# A minibinder for a Nocardia oxidoreductase-like protein, one substitution at a time

The target was a Gfo/Idh/MocA-like oxidoreductase N-terminal domain-containing protein from Nocardia.

Target sequence, possibly a single domain: MRTHPTAFAWVDLAVSPWSELDNARIRRLARQLGYRLYWPRPSVLPLVDQIRAADVDAVIAPSPTHFDVIQLHALMCVVDVETAEPRMSFARWTTFPGMVGQA

Starting minibinder: SEKRFKHTSKSGINYEVVVDENGNVRVYREGKPKPEMAGAKVYSKDMSDEELKEYLKLLIEAVDALWLELQ

A model of the two together, with the target as the first chain:
């Protein structure tokens, strides 16, 4: 039995006060990419810890400005990062010796 | 045609990022290719060069942090 891939929806409200528009952008991209969305509850945990606990395949954000460098680095160690506008993809780190065979 | 962007990281390392016509990103660290560090793809075609450079600085700094951790 197959499970659908799941994406963590992320909006930094300090960057984007118009969360309803950002949520719509995230839903649209998730639909385009075939992800089910996980919508997190408010948390004081670092973003990467929230994402690890949710056990998702990707994180979707409205734009790259919703991440700082520390967050993006940590996320790229564990998940694919997708942004809507601009539409960009930041693939999980790939070329370590242990990456062979993942599909 | 390709777009090239140079950036010296916070740690003082010189990076060059190349975005090909299809949006694929390649990263060079001190002139050497680092394919294990490349992971971005740019799908938007209407982004100005200035906007692209801004977002690529974020990628460069994240790549630099990864390299420092792998030491």

Binding was never measured; every structure and effect described here is a computed prediction.

## 1. V42N

V42N was a large predicted loss for binding, so the starting sequence remained the working design. The valine, in binder strand 4, only grazed target R87 and M88, yet the asparagine variant could not be docked with confidence. Such slight contacts hardly explain this; valine's preference for β-strands may have mattered to the binder's own fold.

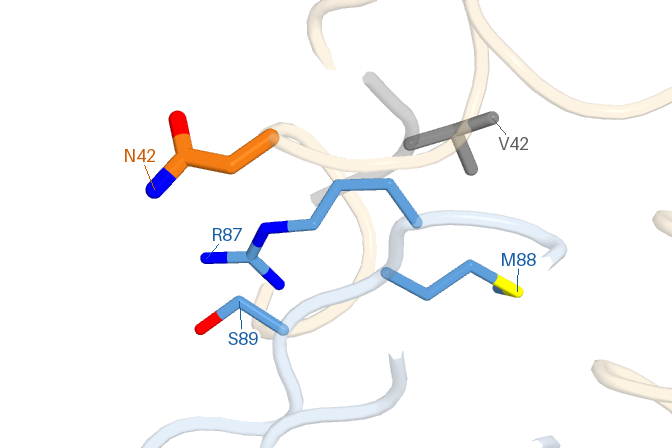
V42N laid onto the earlier pose, with the old side chain gray, the new one orange, and target R87, M88 and S89 blue. Only one of the repeated predictions is pictured each time, with dashes for its possible hydrogen bonds; some don't hold up in repeat predictions, and the text doesn't count them.

## 2. K41S

The binder was changed by K41S, and severe impairment of predicted binding followed. K41, also in strand 4, had made a backbone-to-backbone hydrogen bond with target S89. Serine has the same backbone groups, but the variant had no reliable placement and was dropped, suggesting that the side chain mattered indirectly.

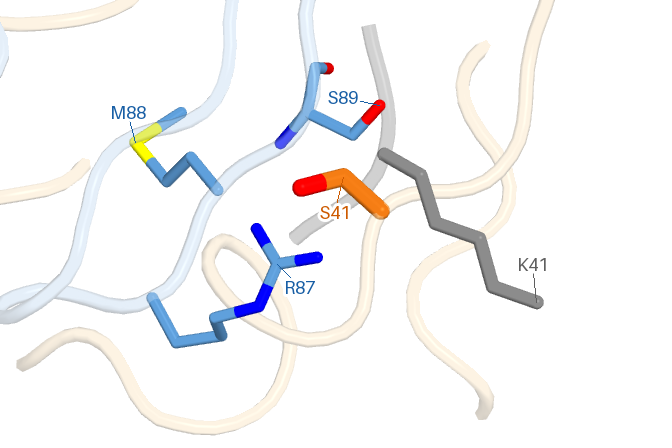
K41S laid onto the earlier pose, beside target R87, M88 and S89.

## 3. K41L

When K41L was introduced, the modelled complex was much weaker, and lysine stayed. The backbone pairing with target S89 gave way to an uncertain binding mode. Leucine is bulkier than serine and failed too, so bulk alone seemed insufficient here.

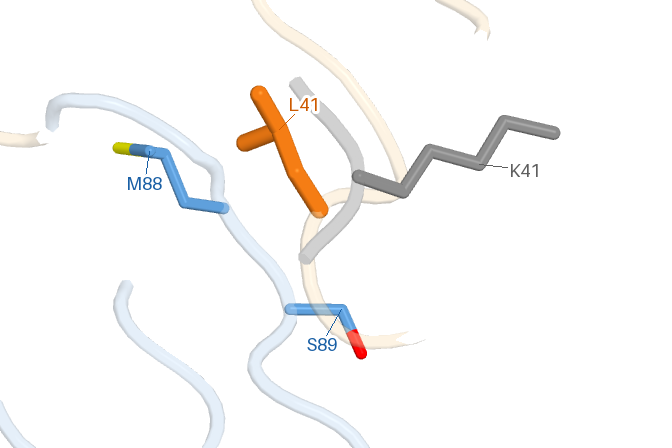
K41L superimposed on the earlier pose, near target M88 and S89.

## 4. Y55E

Y55E was a heavy loss for computed binding and was discarded. From the binder's helix, the tyrosine had rested against target P64, P86 and M88; with glutamate, no convincing complex emerged. A charged carboxylate was probably a poor replacement for an aromatic ring on this nonpolar patch.

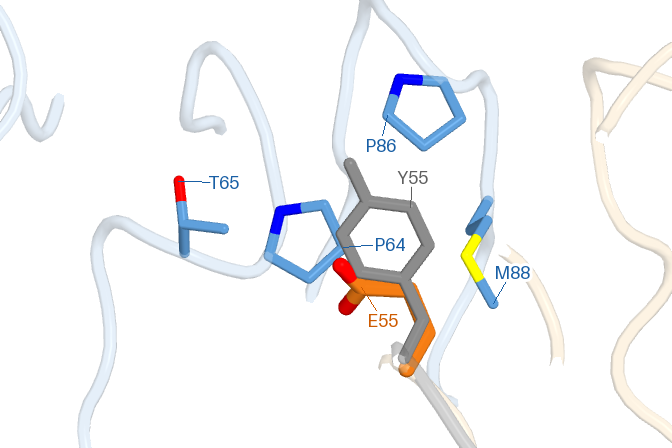
Y55E laid onto the earlier pose, with target P64, T65, P86 and M88.

## 5. K41Q

Changing the binder by K41Q had no net effect on predicted binding, and the working design stood. Glutamine preserved the backbone bond to target S89, although binder Y43 lost its packing against S89 and binder L70 left target F96. Read alongside serine and leucine, this suggested that position 41 suited a long side chain with a polar end.

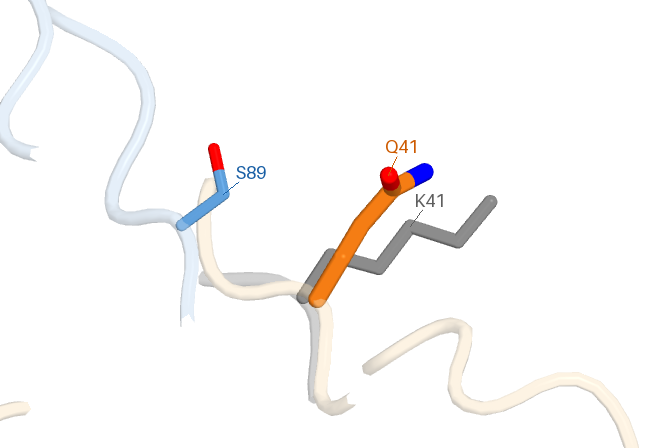
K41Q next to target S89.

## 6. M37E

With M37E introduced, the predicted complex was much tighter, and this variant became the working design. The methionine, in a binder loop, had brushed target W93, whereas glutamate just reached target F96. Binder Y43 and L70 lost their packing against target S89 and F96, respectively.

These contacts do not account for the gain. One possibility is that a charged residue suited a solvent-facing loop position better than a hydrophobic one.

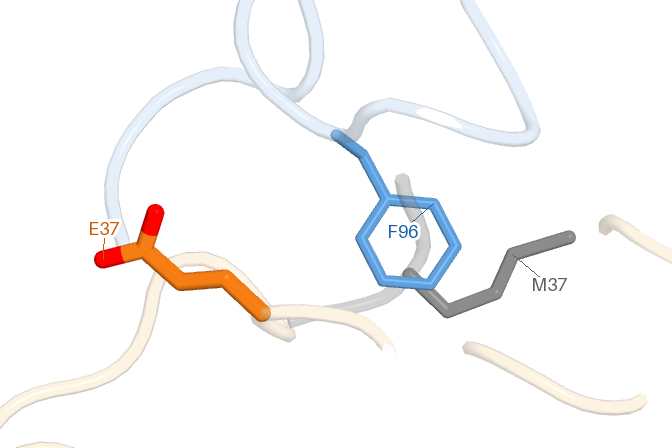
M37E near target F96, with the old binder laid onto the new pose.

## 7. Y55F

Y55F was a large loss for predicted binding, so tyrosine was retained. Phenylalanine still lay against target P64, P86 and M88, but lacked the contact with target T65 that tyrosine made in the working design. The two residues differ only by a hydroxyl. Together with Y55E, this suggested that both the ring and its polar tip contributed.

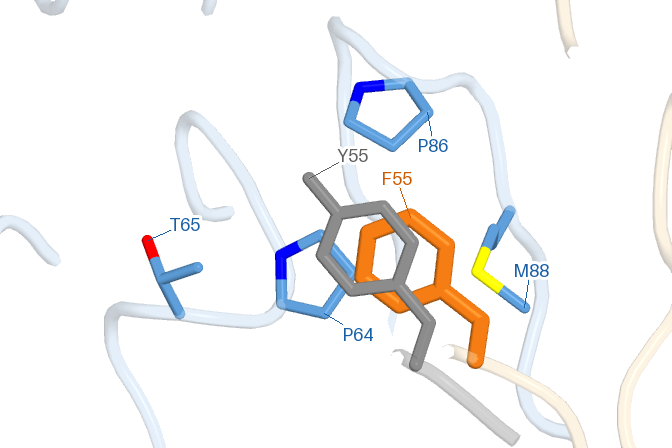
Y55F among target P64, T65, P86 and M88.

## 8. A62Y

The binder was altered by A62Y, and computed binding was badly impaired. The helix alanine had nestled against target L72, H73 and W93, with its backbone hydrogen-bonded to H73. The tyrosine variant could not be positioned reliably and was set aside. Most likely, a space that fitted a methyl group had no room for a ring.

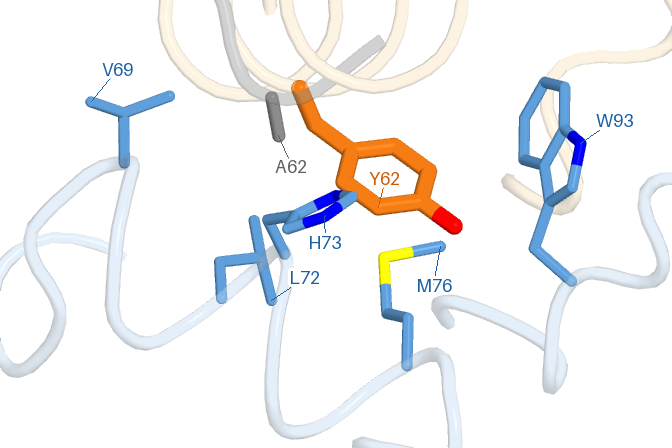
A62Y with target V69, L72, H73, M76 and W93.

## 9. L66H

When L66H was introduced, the complex was predicted to be about as tight as before, and leucine stayed. Histidine kept this helix position's contacts with target H73, W93 and M99 and added a hydrogen bond to H73, while binder L59 lost touch with target M76. A new hydrogen bond need not help, since polar groups give up bonds to water to form it.

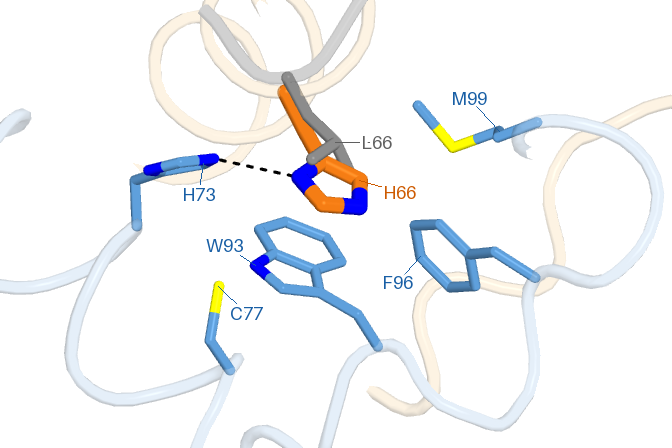
L66H with target H73, C77, W93, F96 and M99.

## 10. A65L

A65L was a predicted gain for binding and joined M37E in the working design. Alanine had touched only target H73; leucine reached target V69 as well, and binder E36 picked up a contact with target P97. Covering more nonpolar surface plausibly explained the benefit. Unlike position 62, about a helical turn away, this site appeared to have space to fill.

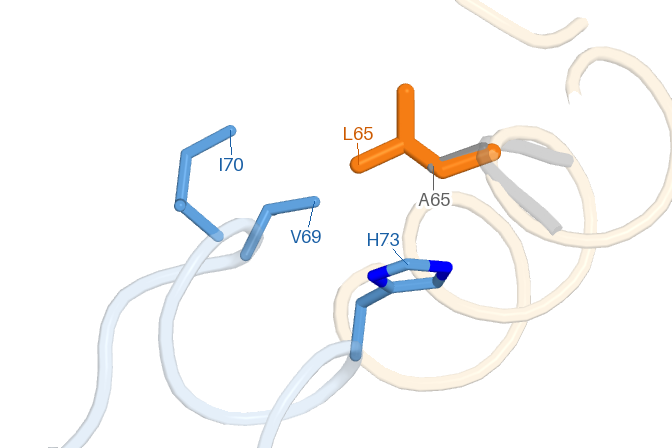
A65L beside target V69, I70 and H73.

## 11. L66A

The binder was changed by L66A, with no net effect on modelled binding, and the substitution was not kept. Alanine retained leucine's contacts with target W93 and F96 but not M99. Elsewhere, binder W67 met target G98, and binder L70 gained a contact with target F96 as binder E36 lost one. These shifts may have offset one another; a large side chain seemed optional at position 66.

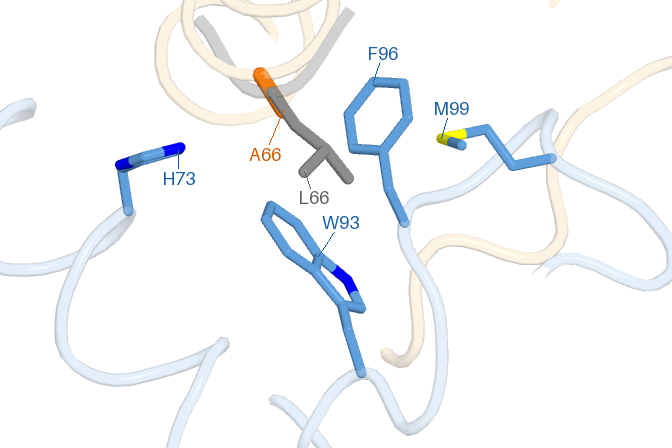
L66A with target H73, W93, F96 and M99.

## 12. K41Q

When K41Q was introduced into the M37E/A65L working design, the predicted strength of the complex was essentially no different, and lysine again remained. The backbone bond to target S89 persisted, while binder E36 parted from target F96 and P97 at no evident cost.

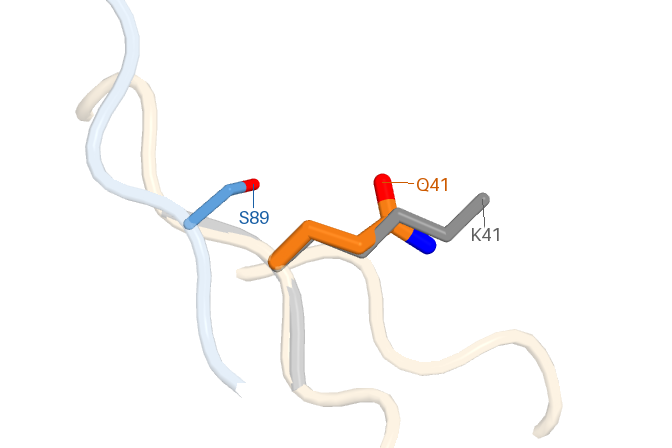
K41Q alongside target S89.

## 13. M47W

M47W was a major loss for computed binding and was rejected. Both residues at this loop position touched target P86. With tryptophan, binder Y43 gained packing and a hydrogen bond with target S89, and the backbone of binder A62 bonded to target H73. However, binder S44 lost its contact with target P86 and its backbone pairing with target R87. The bulky ring may have displaced the loop, costing more than the new contacts repaid.

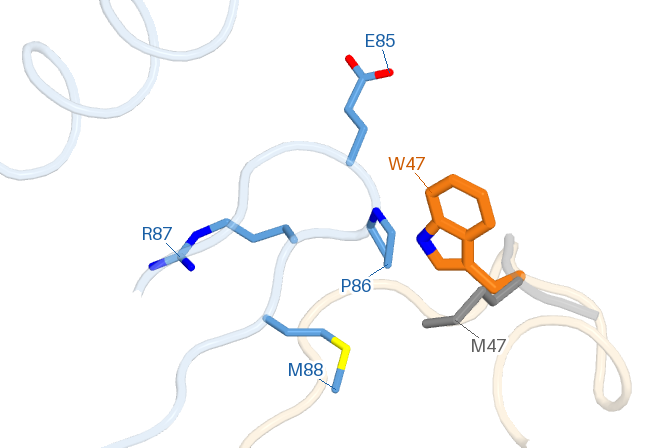
M47W near target E85, P86, R87 and M88.

## 14. A38Y

The binder was changed by A38Y, and predicted binding was enhanced, so the substitution entered the working design. Like alanine, tyrosine at this loop position hydrogen-bonded to target W93 through its backbone. Binder E36 and A40 lost contacts with target F96 and F90, respectively. The contacts leave this improvement unexplained.

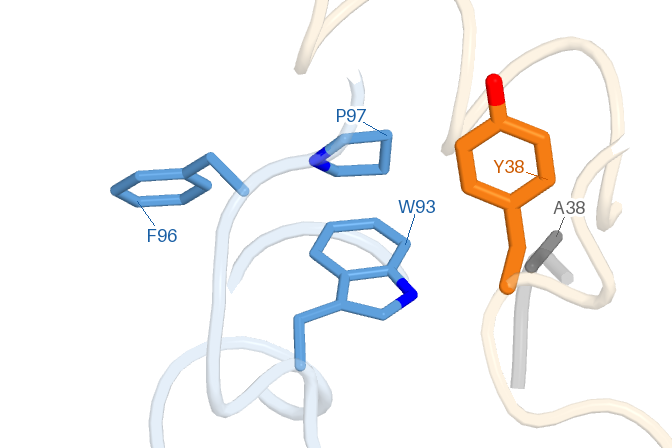
A38Y with target W93, F96 and P97.

## 15. L70A

With L70A introduced, the modelled complex was neither appreciably tighter nor weaker, and the working design was unchanged. Neither leucine nor alanine made a consistent target contact from this end of the helix, which fitted the neutral result.

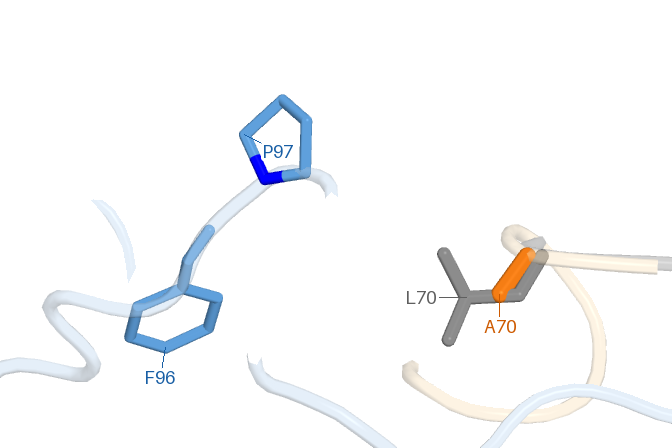
L70A shown with target F96 and P97.

## 16. E61V

E61V was a loss for predicted binding and was not adopted. Valine touched target V69, as glutamate had, and binder A40 regained target F90. But binder A62 lost target L72, and binder L65 lost target V69. Being β-branched, valine is less comfortable in helices and may have disturbed its neighbours' packing.

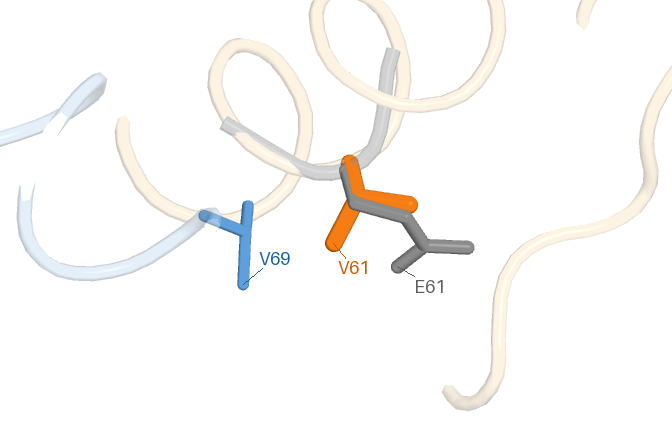
E61V against target V69.

## The resulting design

The best design overall carried M37E/A38Y/A65L. It was predicted to bind far better than the start, with a confidently modelled interface.

Final sequence: SEKRFKHTSKSGINYEVVVDENGNVRVYREGKPKPEEYGAKVYSKDMSDEELKEYLKLLIEAVDLLWLELQ

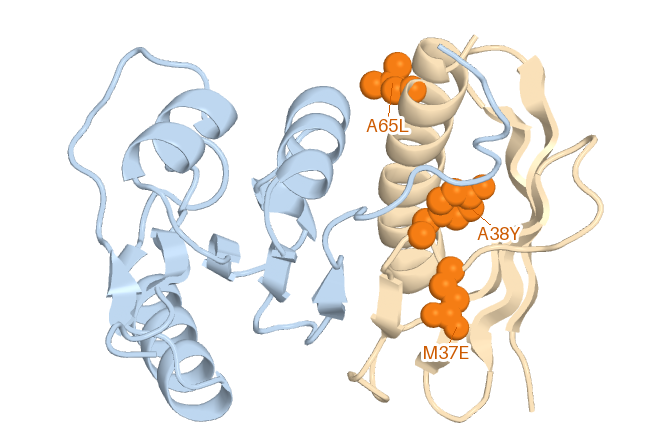
The whole final complex, with the target pale blue, the binder pale orange, and the M37E/A38Y/A65L side chains as orange spheres.

## What this target wants from a binder

The predictions favored backbone pairing combined with helix packing. Binder G39 and K41 paired with target A91 and S89, and binder Y43 and S44 with target R87. Around this segment, the preferred side chains were glutamate at 37, tyrosine at 38, a long polar residue at 41, valine at 42 and flexible methionine at 47.

On the helix, the models favored tyrosine at 55 against target P64, T65, P86 and M88, small alanine at 62, and leucine at 65 across target V69 and H73. Binder L58 and L59 added nonpolar packing and binder E69 hydrogen-bonded to target H73, though these were never varied. Positions 66 and 70 tolerated alanine.

The predictions argued against serine or leucine at 41, asparagine at 42, large aromatic rings at 47 or 62, valine at 61, and removing either the ring or the hydroxyl at 55.